# Reshaping a minibinder against a Streptomyces membrane protein

A valine sits on a target helix with a glutamate one turn away on either side, forming a nonpolar spot between two negative charges. It belongs to a TIGR04222 domain-containing membrane protein from Streptomyces, and an 83-residue minibinder is modelled with its strands lying across it.

Target sequence: MTRSWGRRRDEDADGALDRYAYAFLAGGRRRVVESVVVTLTEQGVLSLRATRLRPTGEVQSAHAVEHAVIAACPRSKRVQEVIDAVGCSQPLDDIARRLVCLGLLSGRRQRTTRSGRRLLAAAASEGSLPR

Starting binder: MKIKGLFLYNREDKYASKKEIRLAEKIFKELGLNEKDYESLYVINKKSGDVMVFLFDKNGLIKPDLSEEQKKRISKLVDEAFQ

A model of the two together, with the target as the first chain:
């Protein structure tokens, strides 16, 4: 189960990092979109048949990137097409910008910094997974 | 709030810990699959006791059917890796 991440004032003064921020640090935009697809499929918001995602009519989303994935599947779409379409979207840019501001991602190539790697290592060693 | 735990692994993840790498290897062995054929692995432990596995290859998303015994073994592997 995804555990609630505690707020750490020294590393995140304006709020807790969610699972998608951690996913971005771990594997970039693709990892974020993959995580959204998995989460929404598990929640029953999307269904997978063969290689295609489609909405179920269920509405449940707390995150802008989740809304972007749902919007990318108005009827039915191949999973790779969703990944490609959402990976360049504004919600992903917003996540990246926040991580750059926090010093966890470099601004130029958007690579995870030493601080970002330390954050990921601390989370992994505690056995905690982001929500 | 249906998820108890979540393991995320991507083969191109430059920052995966040794624990995560070993866990992924064990899960692929349990599934009878070659890790090299897949780009990422996701394992969800549900609060119901159910386990779901999602795999991404170059063609898209695959959700393998799991036996109850496979689910128990995979859940145990994840729990042990993150204790």
């Amino acid at each position: 189960m995804t555990r609630s991440w505690g707020r750490r004032r020294d590393e995140d003064a304006d709020g807790a990092l969610d699972r998608y921020a951690y996913a971005f640090l771990a594997g970039g935009r693709r990892r974020v979109v993959e995580s959204v697809v998995v989460t929404l499929t598990e929640q029953g918001v999307l269904s997978l048949r063969a290689t295609r995602l489609r909405p179920t009519g269920e509405v449940q989303s707390a995150h802008a990137v989740e809304h972007a994935v749902i919007a990318a599947c108005p009827r039915s779409k191949r999973v790779q097409e969703v990944i490609d379409a959402v990976g360049c979207s504004q919600p992903l840019d917003d996540i990246a910008r926040r991580l750059v501001c926090l010093g966890l991602l470099s601004g130029r190539r958007q690579r995870t910094t030493r601080s970002g790697r330390r954050l990921l290592a601390a989370a992994a060693s505690e056995g905690s997974l982001p929500r | 709030m249906k998820i108890k735990g979540l393991f995320l692994y991507n083969r191109e993840d430059k920052y995966a810990s040794k624990k995560e790498i070993r866990l992924a290897e064990k899960i692929f062995k349990e599934l009878g699959l070659n890790e090299k054929d897949y780009e990422s692995l996701y394992v969800i432990n549900k609060k119901s006791g159910d386990v779901m596995v999602f795999l991404f290859d170059k063609n898209g998303l695959i959700k393998p059917d799991l036996s109850e015994e496979q689910k128990k073994r995979i859940s145990k592997l994840v729990d042990e890796a993150f204790q």

All structures and effects here come from computational prediction of the interface, not from measurement. Each mutant is built on the current lead, and its changes are kept only if it becomes the new lead. Target residues are always labelled as such; all others are the binder's.

## 1. I3L+K47H+L61I

Of these three loop residues, only L61 has steady partners, target L48 and V79. The mutant is predicted to impair binding. No reliable pose emerges, so poor fit of isoleucine's branched shape at position 61 is only a possibility.

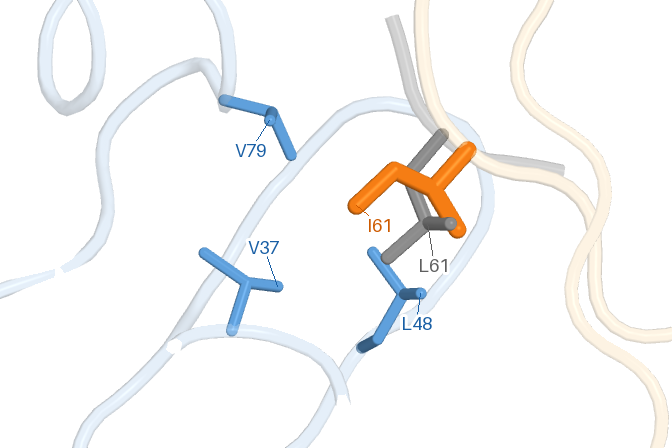
L61I, with the old side chain gray, the new one orange, and target V37, L48 and V79 blue. Each close-up shows one of several predicted models, with close polar atoms joined by dashes; the description keeps to bonds found in a majority of the models.

## 2. I3V+Y15N

I3 has no lasting contact, while the loop residue Y15 rests on target T112 and R117. Together the changes are predicted to impair binding. The binder's placement becomes uncertain, perhaps because asparagine cannot cover the surface that the ring did.

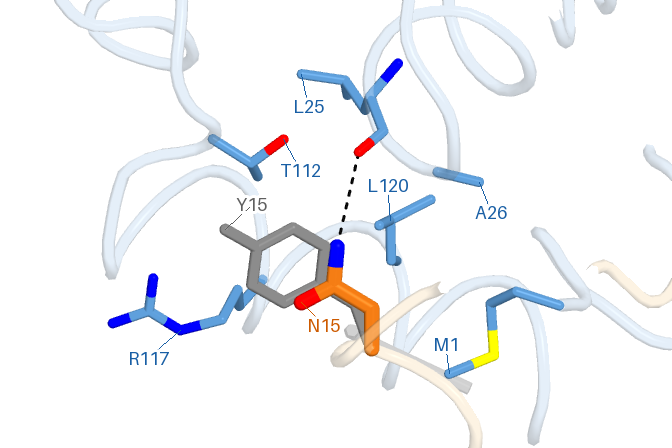
Y15N near target T112, R117 and L120.

## 3. Y15S+F82L

Two rings are replaced: Y15, against target T112 and R117, and F82 in helix 2, against target G127. This pair is predicted to impair binding. There is no trustworthy pose to inspect, but lost aromatic surface is a plausible cause.

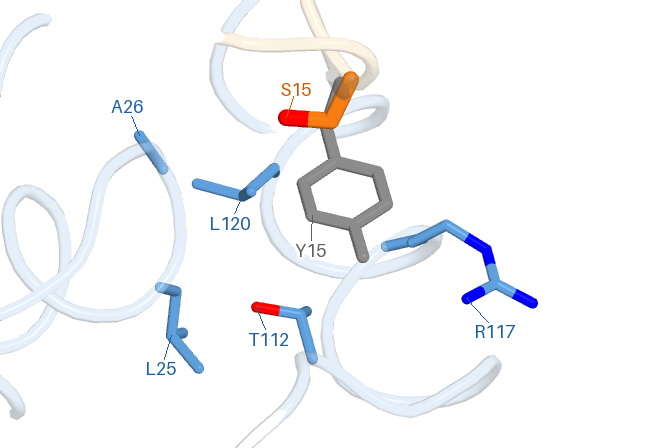
Y15S laid onto the current lead's pose, near target T112, R117 and L120.

## 4. I3V+L6Q+Y42F

I3 lacks a steady partner, and L6 in strand 1 grazes target L129. Y42 in strand 2 lies on target E34, S35 and V38, hydrogen-bonding to the glutamate. The combination is predicted to impair binding. Its pose is unresolved, though phenylalanine lacks the hydroxyl for that bond, which may contribute.

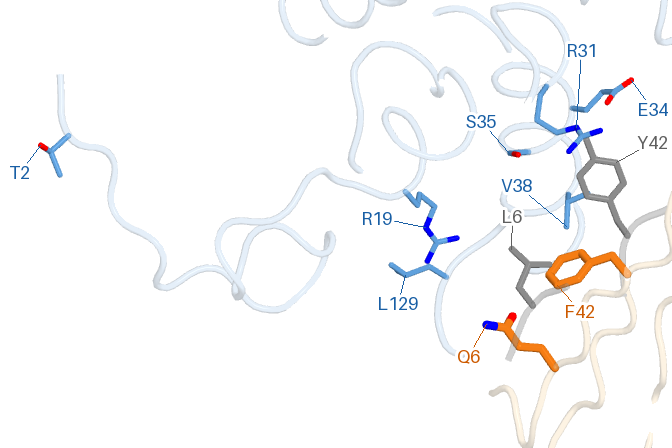
Y42F and L6Q with target E34, S35, V38 and L129.

## 5. F7Q+I44V

F7 in strand 1 brushes target L129, and I44 in strand 2 presses against target V38 and E42. The mutant is predicted to improve binding greatly and becomes the current lead.

Q7 skims target G127, while V44 keeps only target E42. Elsewhere, L8 meets target R31, D13 forms a salt bridge with that arginine, and F82 reaches target A124. The smaller valine may let the sheet settle more favorably, although the two changes are not tested separately.

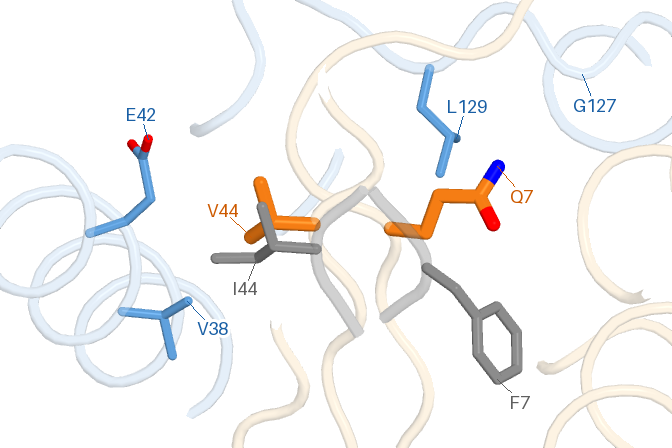
I44V and F7Q with target V38, E42, G127 and L129.

## 6. M1N+Y15T+L61F

M1 makes no steady contact, Y15 covers target T112 and R117, and L61 sits on target L48 and V79. These changes are predicted to impair binding severely. In a shifted pose, T15 touches target L120 instead, F61 keeps leucine's partners, and F56 loses target V79. Shrinking one loop residue while enlarging another may tilt the binder.

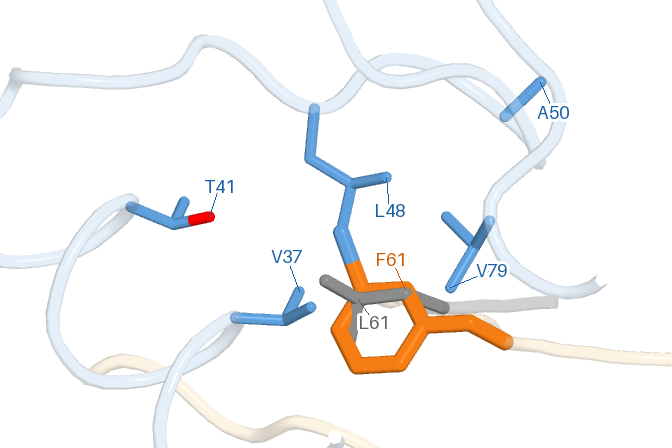
L61F among target V37, L48 and V79.

## 7. Y42E+F54L+L61Q

Y42 contacts target R31, E34 and V38; F54 in strand 3 covers target V38, T41 and E42; and L61 meets target L48 and V79. Replacing all three is predicted to impair binding sharply. No dependable pose remains. Likely costs include lost nonpolar surface and a new negative charge beside target E34.

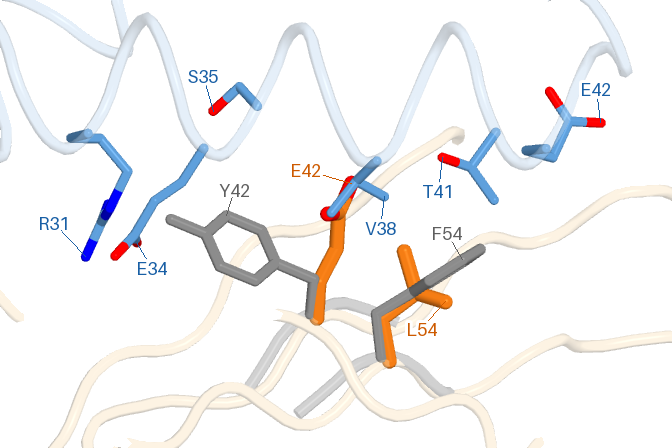
Y42E and F54L laid onto the current lead's pose, with target E34, V38, T41 and E42.

## 8. L6N+F54Y+F56R

L6 lightly touches several residues, including target R19 and V38. F54 lies over target V38, T41 and E42, and its strand neighbor F56 spans target E34, V38, V79 and I83. The set is predicted to impair binding greatly.

The binder shifts, and N6 has no steady partner. Y54 hydrogen-bonds to target T41, while R56 forms a salt bridge with target E34 but approaches the positive target R30. The new polar bonds probably cannot repay the nonpolar packing lost at position 56.

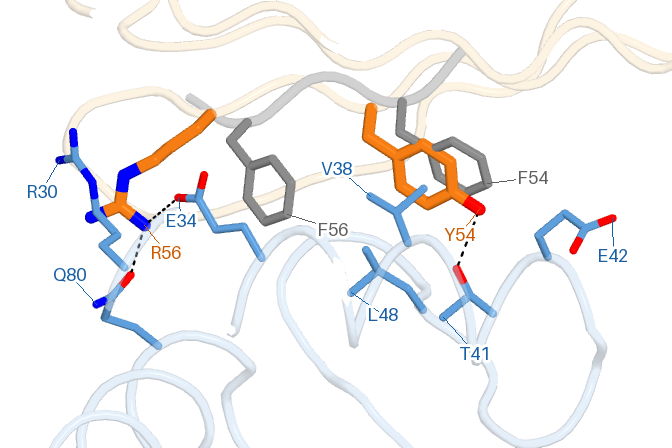
F56R and F54Y with target R30, E34, V38 and T41.

## 9. K14Q+Y42Q+M52K

The loop residue K14 has no stable contact. Y42 lies on target R31 and V38 and hydrogen-bonds to target E34, while M52 in strand 3 leans on target E42. This mutant is predicted to impair binding heavily.

Q14 grazes target A26 and K52 gains a salt bridge to target E42, but Q42 retains only target V38. Losing the tyrosine may outweigh the new charge pair, which also seems to compete with K46, as that lysine loses its packing on the same glutamate.

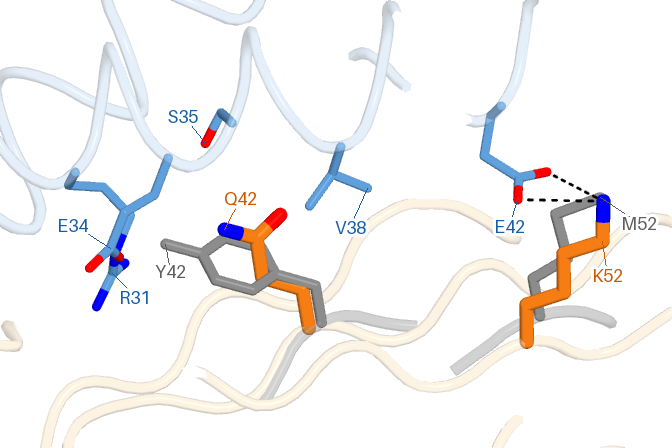
Y42Q and M52K with target R31, E34, V38 and E42.

## 10. M1H+K46N+F56I

M1 has no regular partner, K46 in strand 2 forms a salt bridge with target E42, and F56 covers target E34, V38, V79 and I83. The changes are predicted to impair binding. The binder adopts a different pose, with H1 and N46 unengaged and I56 touching only target E34. Either the lost bridge or the lost ring could be responsible.

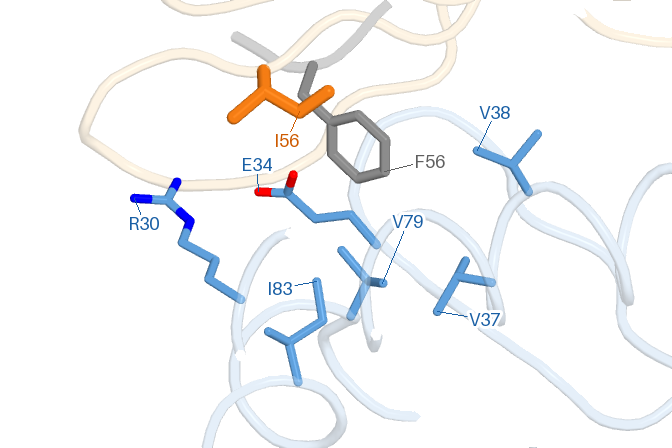
F56I near target E34, V38, V79 and I83.

## 11. L6M+V44I+F54Y

L6 skims the surface around target R19 and V38, V44 touches target E42, and F54 rests on target V38, T41 and E42. The trio is predicted to impair binding strongly. No pose can be assigned with confidence. Restoring isoleucine may undo the fit gained in mutant 5.

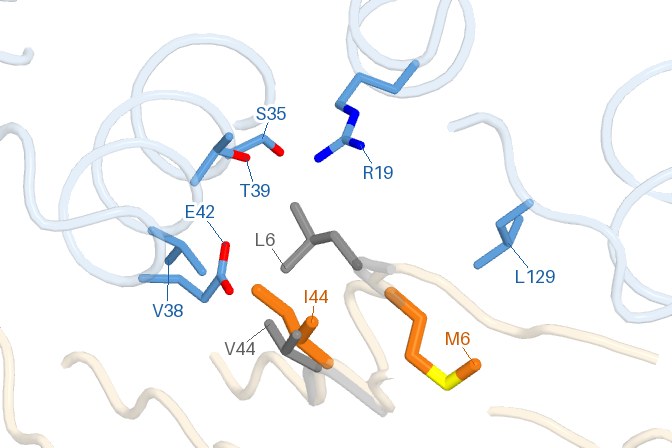
L6M and V44I laid onto the current lead's pose, with target R19, V38 and E42.

## 12. F56W+N59R

F56 fits against target E34, V38, V79 and I83, while the loop residue N59 just reaches target T51. Enlarging both is predicted to impair binding severely. R59 remains marginal, and in the shifted pose W56 keeps only target E34 and I83. Tryptophan may be too bulky for this patch.

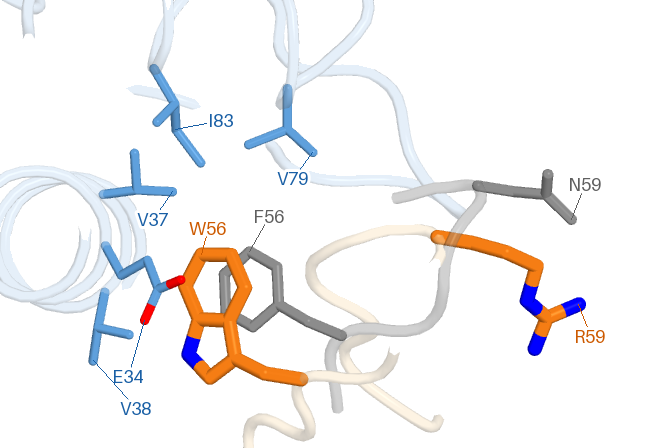
F56W and N59R with target E34, V38, V79 and I83.

## 13. I3E+G60K

Both loop positions are peripheral, with I3 brushing target G127 and G60 brushing target V79. Predicted binding is essentially unchanged, so the current lead stays. E3 finds no partner and K60 settles on target T51, a gain that may offset contacts lost by L8 and F82.

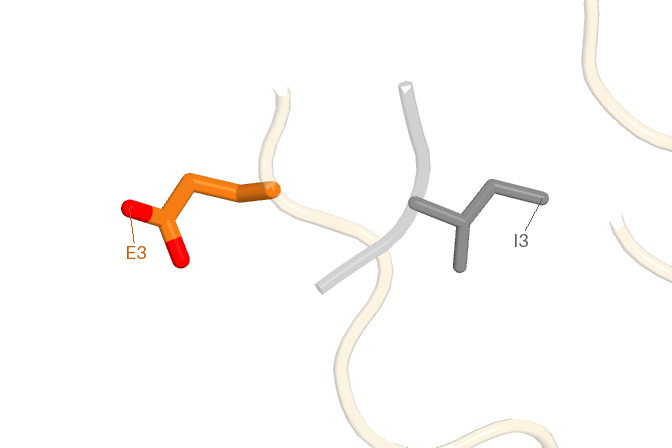
I3E, with the old binder laid onto the new pose and no target residue near enough to draw.

## 14. L6M+Q7F+M52N

L6 makes glancing contacts around target R19 and V38, Q7 grazes target G127, and M52 lies against target E42. This combination is predicted to improve binding, and all three changes carry forward.

The pose shifts. M6 now packs against target R19 and V38, N52 hydrogen-bonds to target E42, and I3 reaches target T39, although D13 loses its salt bridge. F7 has no steady contact, so the flexible methionine and the amide are the likelier contributors. The return of phenylalanine also suggests that Q7 is dispensable.

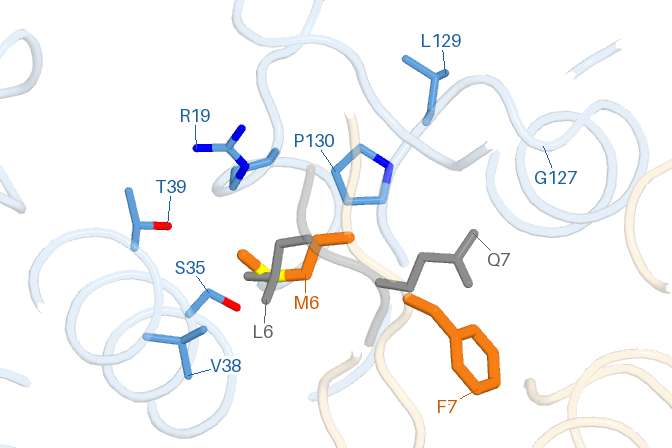
L6M and Q7F with target R19, V38, G127 and L129.

## 15. K19M+N45Q+L61F

K19 in helix 1 just reaches target S125, N45 in strand 2 has no steady partner, and L61 rests on target L48 and V79. The mutant is predicted to impair binding.

M19 stays marginal, Q45 hydrogen-bonds to target W5, and F61 adds target V37 and L53. As the binder shifts, Y15 loses target T112 and F56 loses target V79. With so much gained as well, the contacts do not clearly explain the result.

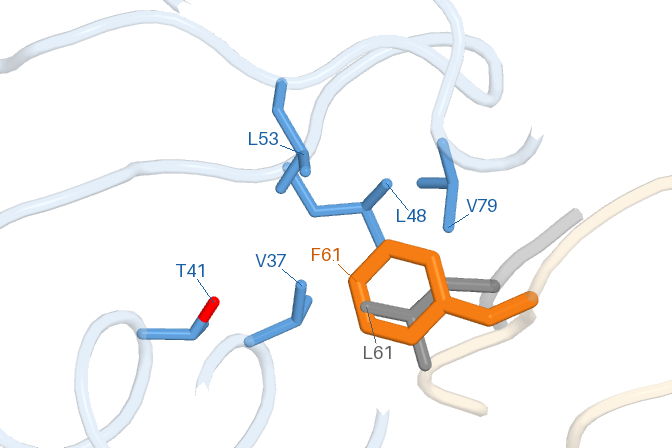
L61F among target V37, L48, L53 and V79.

## 16. I3S+D13S+F56L

I3 now lies on target T39 and E42, the loop residue D13 grazes target A26, and F56 covers target E34, V38 and V79. Trimming them is predicted to impair binding greatly. Neither serine holds a contact, L56 keeps only target E34, and S40 loses its hydrogen bond to that glutamate as the pose moves. Reduced packing at positions 3 and 56 is a likely cause.

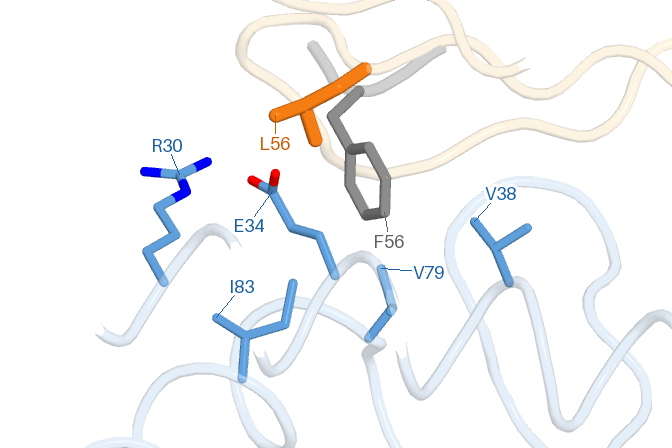
F56L near target E34, V38 and V79.

## 17. L8A+N10S+F54Y

In strand 1, L8 touches target A23 and R31, and N10 touches the same arginine. F54 covers target V38, T41 and E42. These changes are predicted to improve binding, making this the current lead.

A8 still meets target R31, which now also takes a hydrogen bond from S10 and a salt bridge from D13. Smaller side chains may give the arginine room. Y54 keeps the ring's contacts and adds a hydrogen bond to target E42. Since F54Y also appears in mutants 8 and 11, any benefit it brings probably depends on the accompanying changes.

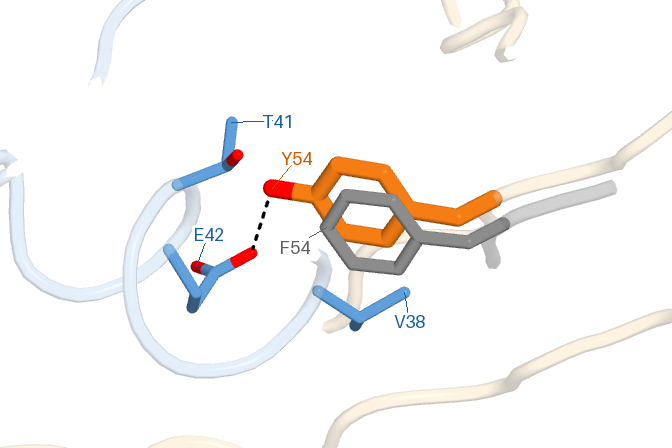
F54Y with target V38, T41 and E42.

## The final design

Mutant 17 is the best overall, with a confidently modelled interface and far better predicted binding than the start. It carries L6M+L8A+N10S+I44V+M52N+F54Y.

Final binder: MKIKGMFAYSREDKYASKKEIRLAEKIFKELGLNEKDYESLYVVNKKSGDVNVYLFDKNGLIKPDLSEEQKKRISKLVDEAFQ

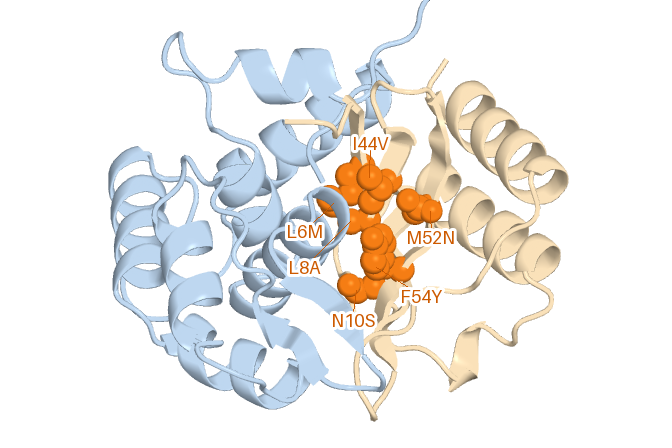
The final complex, with the target pale blue, the binder pale orange, and side chains that differ from the start as orange spheres.

## What this target wants

The predictions favor aromatic rings at binder positions 42, 54 and 56, gathered around target V38. Tyrosines suit 42 and 54, where their hydroxyls reach target E34 and E42, respectively. Phenylalanine suits 56, beside the nonpolar target V79 and I83.

Around this core, they favor small residues at 8 and 10 with D13 for target R31, and K46 and N52 as polar partners for target E42. They also favor methionine at 6, compact valine at 44, and Y15 and L61 in the loops.

The predictions discourage replacing Y15, Y42, F56 or L61, since every mutant that does so fares worse, and trading ring packing for a new salt bridge. Because changes always come in groups, these preferences for single positions remain inferences.